Researcher: The site on this phage tail assembly protein from Thermodesulfobacteriota is polar and rich in carboxylates, and a binder must make up for the water it strips from them. How does our antibody Fv approach that?

The target sequence is MRTVDIELKYPVTVDGHEYKKLSMRAPKVRDQIVAQKASGKEEMELTLFANLCEITPDVLEELELADYSQLHSAYHDFLS

The starting design is VH: QVQLQESGPGLVKPSETLSLTCTVSGGSVRRRYLSWIRQPPGKGLEWIGYIYVLGGTDYNPSLRSRVTISVDTSKNQFSLKLSSVTAADTAVYYCARVTNTRYGGGFSVPIWGQGTMVTVSS VL: DIQMTQSPSSLSASVGDRVTITCQASQDISSYLNWYQQKPGKAPKLLIYDASNLLTGVPSRFSGSGSGTDFTFTISSLQPEDIATYYCQQSGGLPFTFGLGTKVDIK

The predicted pose of the binder on its target:
Amino acid sequence: MRTVDIELKYPVTVDGHEYKKLSMRAPKVRDQIVAQKASGKEEMELTLFANLCEITPDVLEELELADYSQLHSAYHDFLS
Amino acid sequence: QVQLQESGPGLVKPSETLSLTCTVSGGSVRRRYLSWIRQPPGKGLEWIGYIYVLGGTDYNPSLRSRVTISVDTSKNQFSLKLSSVTAADTAVYYCARVTNTRYGGGFSVPIWGQGTMVTVSS
Amino acid sequence: DIQMTQSPSSLSASVGDRVTITCQASQDISSYLNWYQQKPGKAPKLLIYDASNLLTGVPSRFSGSGSGTDFTFTISSLQPEDIATYYCQQSGGLPFTFGLGTKVDIK
Repeated sequence: MRTVDIELKYPVTVDGHEYKKLSMRAPKVRDQIVAQKASGKEEMELTLFANLCEITPDVLEELELADYSQLHSAYHDFLS
Repeated sequence: QVQLQESGPGLVKPSETLSLTCTVSGGSVRRRYLSWIRQPPGKGLEWIGYIYVLGGTDYNPSLRSRVTISVDTSKNQFSLKLSSVTAADTAVYYCARVTNTRYGGGFSVPIWGQGTMVTVSS
Repeated sequence: DIQMTQSPSSLSASVGDRVTITCQASQDISSYLNWYQQKPGKAPKLLIYDASNLLTGVPSRFSGSGSGTDFTFTISSLQPEDIATYYCQQSGGLPFTFGLGTKVDIK
């Protein structure tokens, strides 16, 4: 399985769990299908990235935008 | 701070359906795996199943034919139905939030409800 | 199902003693092992996730180690408030399963 590691510049803590790194897997069509069940574009993208990182969306909601931008970059790198 | 509270009847007759609701405050039912776990009196813990609104459900195979976990996002609640109960289903029932502990590998249970005792008796 | 064999089933120690509890999984679960504390009449409380990570806010006298099938939980200096039953729980495979617990008392 193709994956890329994303080191967070600003680690986050959610429910007492510290997250310093995320690992995004290459997107599949089923990931898009699941994300399309979300309410709107913002929830859809959040759900998609959460599924690709195999984590729940509330962890991603706590990221600094600089780190969320790294997820965008990783995602688009998989598409080329 | 996220809090979970179980509610439902404490006494259920054999062969009927056990029905519990968990009310979530301080966090959304849409953003996390949600689980039910039970503990018979004086015994260990048994995982019943989990649900993630946007990712589906998984149930303990030992209970799968009798269990349904569902979410009501408008009320910020999730529920457990366990059909055809017997005395073996007497336990304290906990609702819980589950956290991924690694990137798609591990799950842990950092937040539990207070638990509710359900007795199956005539 | 992955069976978790936890030992001892109970122990009694003095305040200040080092306490060690072990868990063995019936198959390789990597590091996907959590430790919980449960006091009578209360819900379990997560102390350690992924074998060795201390949950934020948990006292540093608690620690865990291991990988594969053999895991250890340690209280470096037992305190009166540590009287409880401790459970390991694997998340390496569904269904998630727990050890039978270790009851810790003070002499």

Modeller: Its VH CDR-H1 loop lies against helices, while CDR-H3 and part of VL meet the region around target His17. Residues are numbered sequentially along each chain. Every structure and outcome here is a prediction, and none is a measurement. Each variant is built on, and compared with, the best design so far, which we call the incumbent.

Researcher: VH Ser108, in CDR-H3, hydrogen-bonds to target His17. Judge the S108D variant: does predicted binding drop?

Modeller: No, it climbs, and this becomes the incumbent. Asp108 keeps the hydrogen bond and also packs against His17. A carboxylate may suit the imidazole better than a hydroxyl does, although VH Asn100 loses two hydrogen bonds and VH Tyr33 a contact.

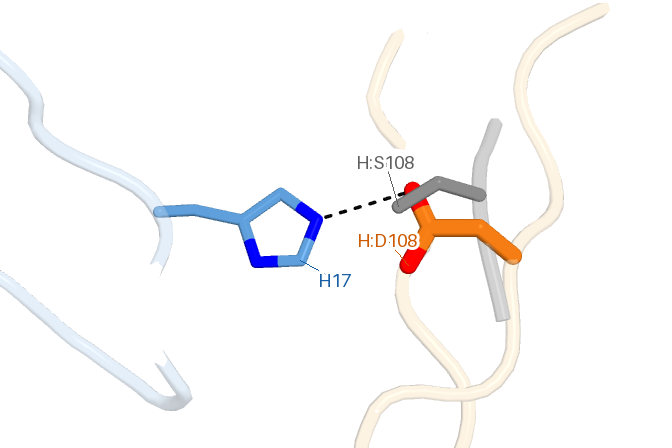
VH S108D beside target His17, with the old side chain gray, the new one orange and target residues blue. These views use one predicted model apiece and draw its polar contacts as dashes; the text follows the consensus of the predictions, so the two can differ.

Researcher: VH Arg31 forms salt bridges with target Glu43 and Glu61, VH Arg97 with target Asp15 and Asp58, and VL Leu55 rests on target Gly16 and His17. If we introduce VH R31S, VH R97H and VL L55G, should we expect improvement?

Modeller: No, expect a steep decline, with no reliable bound structure. Losing two positive charges and a nonpolar contact could explain it, but their shares cannot be separated.

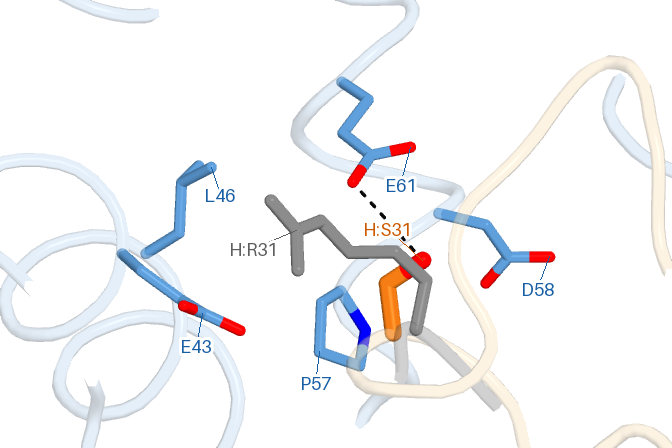
VH R31S with target Glu43, Leu46, Pro57, Asp58 and Glu61.

Researcher: VH Asn100, in CDR-H3, now only grazes target Glu54 and Ile55. Is predicted binding worse or better with N100Y?

Modeller: Better, so Tyr100 is carried forward. It merely brushes target Thr56, while VH Tyr52 and Asp108 each lose some packing. The contacts do not explain the gain.

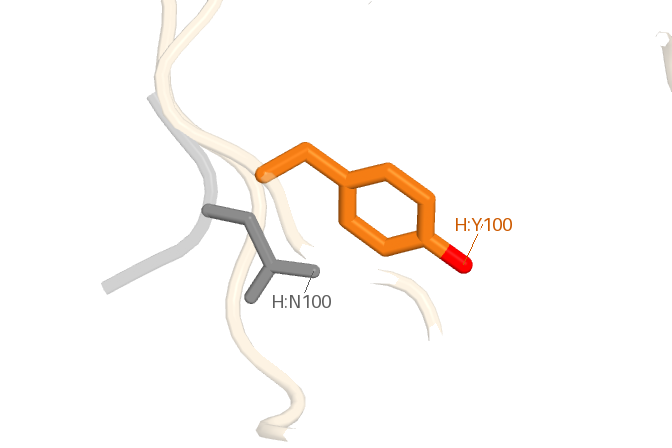
VH N100Y, with no target residue near enough to draw.

Researcher: VH Leu54, in CDR-H2, lies against target Lys37, Ala38, Glu43 and Thr47. VH Tyr100 skims target Thr56, and VH Pro110 sits on target Asp15 and His17. What happens when VH carries L54N, Y100L and P110E?

Modeller: Binding probably deteriorates sharply, and no dependable complex emerges. Glu110 would bring negative charge near target Asp15, and Asn54 offers less nonpolar surface, but any of the three could be responsible.

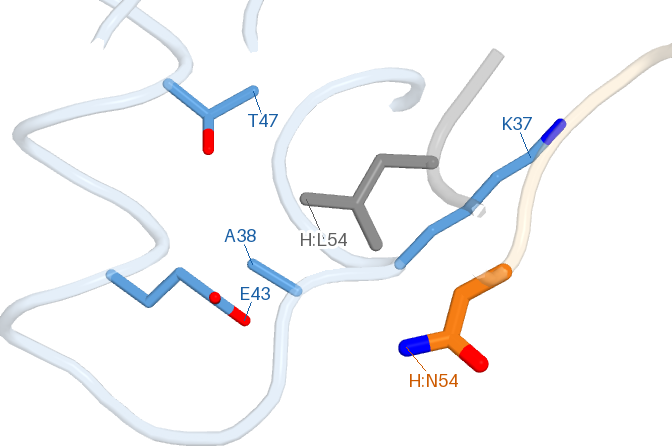
VH L54N, overlaid on the earlier design's pose, with target Lys37, Ala38, Glu43 and Thr47.

Researcher: Take that same VH Leu54 alone, on its patch around target Ala38 and Thr47. Can you say whether the binder attaches better after L54Y?

Modeller: No, it is predicted to attach less well. Tyr54 packs on target Lys37, Ala38 and Thr47 and hydrogen-bonds to Glu43. Elsewhere, VH Tyr33 and Tyr52 gain contacts, but VH Arg31 leaves target Leu46 and VH Thr101 leaves target Ile55. In this background the ring may shift the fit at a net cost.

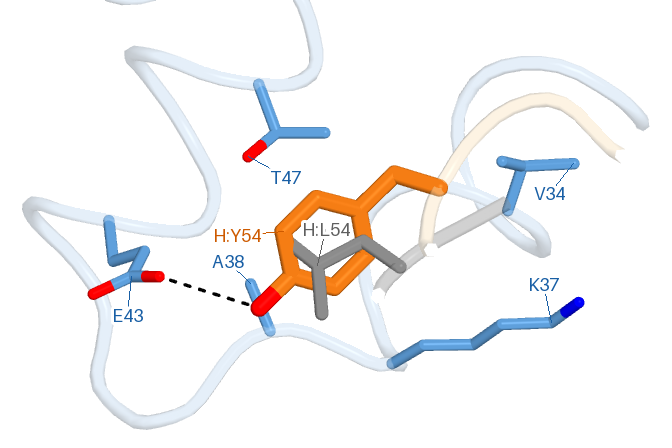
VH L54Y with target Val34, Lys37, Ala38, Glu43 and Thr47.

Researcher: VH Asp108 hydrogen-bonds to target His17, framework residue VL Tyr49 packs on that histidine, and VH Ile111 touches target Asp15. Judge VH D108Y, VH I111K and VL Y49S together: does predicted binding drop?

Modeller: Yes, severely, and the model finds no convincing placement. Two partners of His17 change at once, which may outweigh any attraction between Lys111 and Asp15.

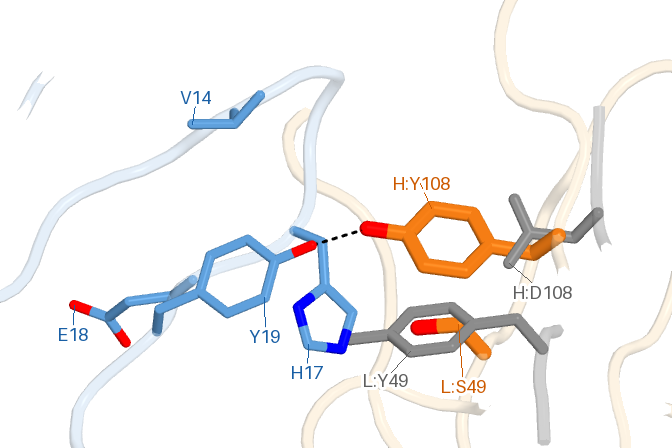
VH D108Y and VL Y49S with target Val14, His17, Glu18 and Tyr19.

Researcher: If we introduce only VH D108Y, replacing that hydrogen-bond partner of target His17, should we expect improvement?

Modeller: No, expect a large decline, again without a trustworthy pose. This mutation suffices by itself. Serine and aspartate both fit here, so the position seems to need a small polar side chain.

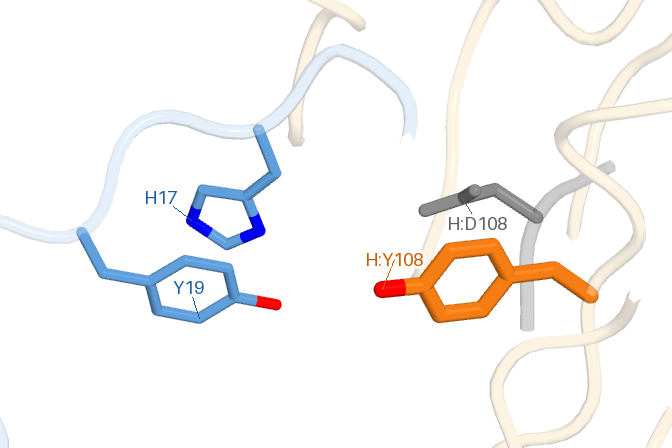
VH D108Y with target His17 and Tyr19.

Researcher: VH Arg30 pairs with target Glu43, VH Tyr103 lightly touches target Arg25, Val34, Asn51 and Glu54, and VL Tyr49 lies on target His17. Is predicted binding worse or better with VH R30K, VH Y103F and VL Y49F?

Modeller: Much worse. Lys30 hardly reaches Glu43, Phe103 settles on target Ser23 and Glu54, and Phe49 stays on His17. The missing salt bridge is a plausible cause, but two hydroxyls go as well. Conservative substitutions can evidently be costly together.

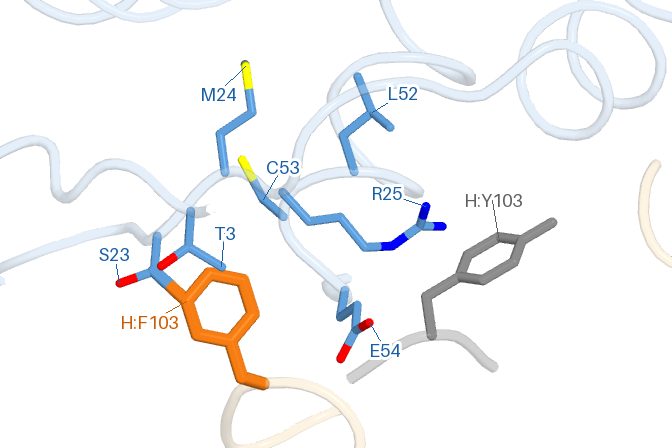
VH Y103F, with the old binder overlaid on the new pose, near target Thr3, Ser23, Met24, Arg25, Leu52, Cys53 and Glu54.

Researcher: VH Ile111, at the end of CDR-H3, packs against target Asp15. What happens when the binder carries I111F?

Modeller: Binding probably deteriorates a great deal. Phe111 still touches Asp15, but CDR-H1 rearranges. VH Arg30 and Arg31 gain contacts with target Ser39 and Glu43, while Arg31 loses packing on target Asp58 and VH Arg32 lets go of target Thr56. The extra bulk may unsettle the neighbouring loop.

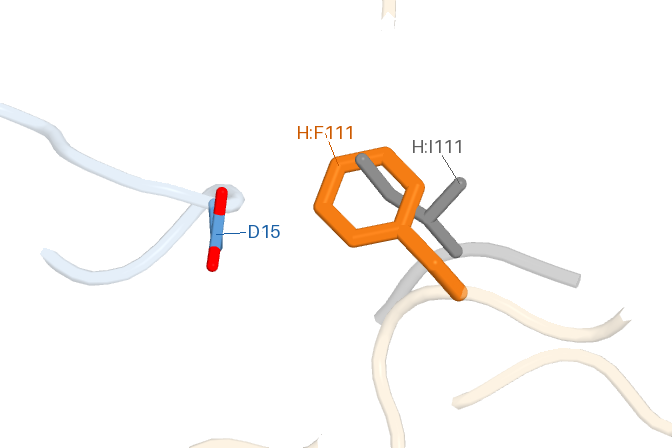
VH I111F beside target Asp15.

Researcher: VL Tyr49 has its ring against target His17. Can you say whether the binder attaches better after Y49D?

Modeller: No, it is predicted to attach far less well, with no credible docking. Aspartate removes the aromatic surface and puts negative charge near target Glu18. What suits one side of the histidine, at VH 108, apparently does not suit another.

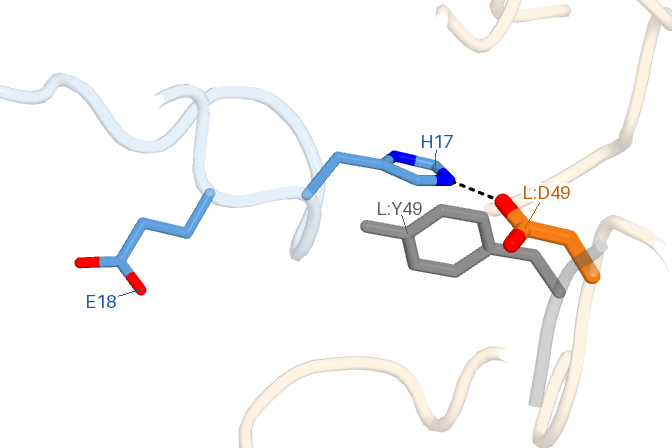
VL Y49D with target His17 and Glu18.

Researcher: VH Arg97, at the base of CDR-H3, bridges target Asp15 and Asp58. Judge the R97Y variant: does predicted binding drop?

Modeller: Yes, steeply, and the complex cannot be modelled with confidence. A neutral ring presumably leaves the two carboxylates short of a countercharge.

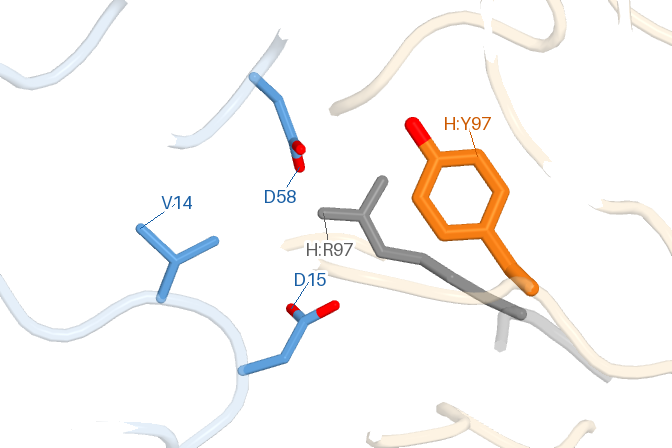
VH R97Y, overlaid on the earlier design's pose, with target Val14, Asp15 and Asp58.

Researcher: VH Arg31 pairs with target Glu43 and Glu61 and packs on Leu46, Pro57 and Asp58. VH Asp108 and Pro110 both meet target His17, and the proline also meets Asp15. If we introduce VH R31K, D108Y and P110H, should we expect improvement?

Modeller: No, expect a major decline and no reliable pose. D108Y does that alone, so we learn little about the other two mutations.

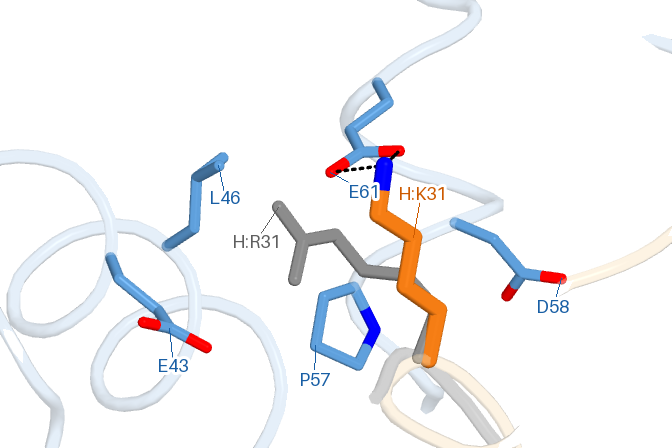
VH R31K with target Glu43, Leu46, Pro57, Asp58 and Glu61.

Researcher: Return to VH Arg97 and its salt bridges with target Asp15 and Asp58. Is predicted binding worse or better with R97N?

Modeller: Far worse. Asn97 hydrogen-bonds to Asp15, but both salt bridges vanish, and VH Arg31 and Arg32 lose contacts too. Together with the tyrosine result, this suggests that polarity cannot stand in for positive charge here.

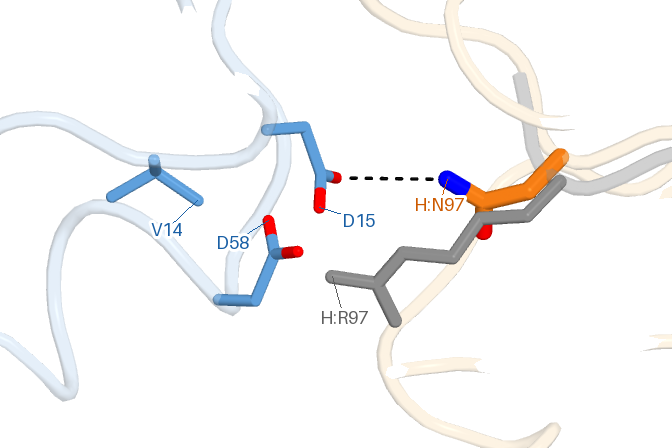
VH R97N with target Val14, Asp15 and Asp58.

Researcher: VH Tyr100 just brushes target Thr56, and VL Leu55, in CDR-L2, covers target Gly16 and His17. What happens with VH Y100D and VL L55V?

Modeller: Binding probably deteriorates greatly. The shorter Val55 keeps Gly16 but loses His17, while Asp100 only skirts target Glu54, Ile55 and Thr56. Lost packing, repulsion from Glu54 or both could be the cause.

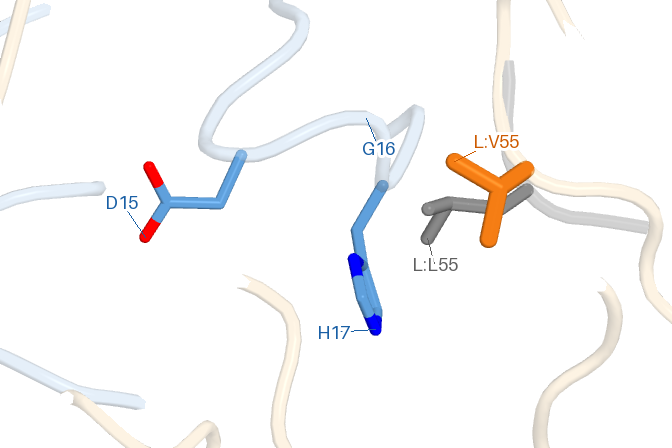
VL L55V with target Asp15, Gly16 and His17.

Researcher: VH Leu54 sits on target Lys37, Ala38, Glu43 and Thr47, VH Arg97 bridges target Asp15 and Asp58, and VH Thr101 packs on target Glu54 and Ile55. Can you say whether the binder attaches better after VH L54Y, R97K and T101N?

Modeller: Yes, it is predicted to attach better, and all three enter the incumbent. Lys97 preserves both salt bridges, Tyr54 again hydrogen-bonds to Glu43, and Asn101 rests on Ile55. VH Arg31 gains a backbone hydrogen bond with target Asp58, though VH Arg32 loses its bridge to Asp15. Since L54Y alone is unfavorable, its companions seem to offset or alter its effect, but neither can be credited individually.

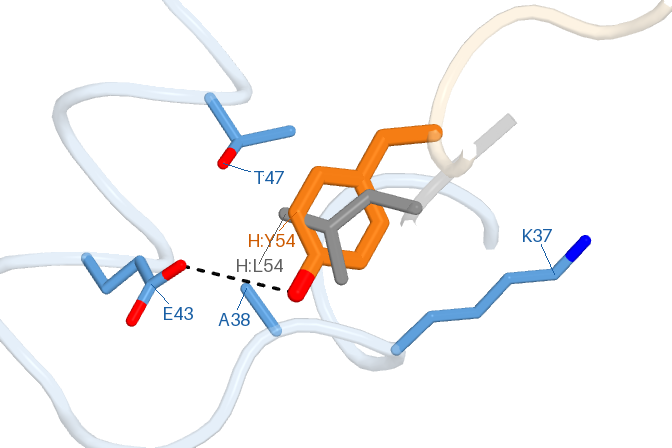
VH L54Y with target Lys37, Ala38, Glu43 and Thr47.

Researcher: The binder's own VH Asp58, in CDR-H2, and VL Ser91, in CDR-L3, make no lasting contact with the target. Judge VH D58N with VL S91G: does predicted binding drop?

Modeller: No, it climbs, and both are kept. Neither new residue touches the target steadily, and VH Tyr100 and Tyr103 shed some packing, so contacts offer no explanation. Removing a negative charge might help against an acidic surface, but that is conjecture.

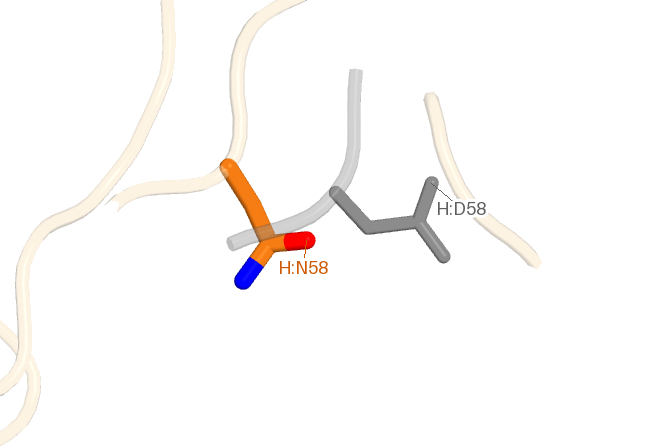
VH D58N, with no target residue close enough to show.

Researcher: Which design is best overall?

Modeller: That last variant, which is predicted to bind far better than the start and has a confidently modelled interface. It carries VH L54Y, D58N, R97K, N100Y, T101N and S108D, plus VL S91G.

Its sequence is VH: QVQLQESGPGLVKPSETLSLTCTVSGGSVRRRYLSWIRQPPGKGLEWIGYIYVYGGTNYNPSLRSRVTISVDTSKNQFSLKLSSVTAADTAVYYCAKVTYNRYGGGFDVPIWGQGTMVTVSS VL: DIQMTQSPSSLSASVGDRVTITCQASQDISSYLNWYQQKPGKAPKLLIYDASNLLTGVPSRFSGSGSGTDFTFTISSLQPEDIATYYCQQGGGLPFTFGLGTKVDIK

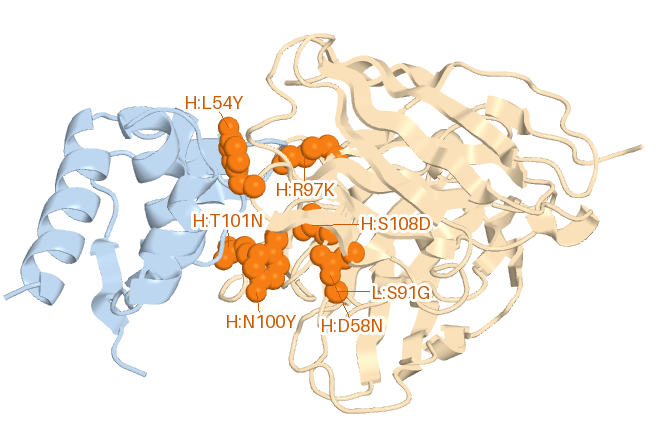
The final complex, with the target pale blue, the binder pale orange and side chains that differ from the start as orange spheres.

Researcher: What does this target want from a binder?

Modeller: The predictions favor positive charge facing its carboxylates. The clearest case is VH 97, where arginine or lysine bridges target Asp15 and Asp58. The CDR-H1 arginines, VH Arg30, Arg31 and Arg32, pair with target Glu43, Glu61 and Asp58, though none is tested alone.

Around target His17, the predictions favor a small polar residue at VH 108, preferably aspartate, and an aromatic ring at VL 49, with VL Leu55 and VH Pro110 completing the packing. They prefer isoleucine to phenylalanine at VH 111 and tyrosine to asparagine at VH 100. Tyrosine at VH 54 fares well only alongside other changes.

They argue against neutralizing VH 97, placing bulky rings at VH 108 or 111, and putting aspartate at VL 49. They also caution against trusting a new hydrogen bond without checking what the rest of the interface gives up.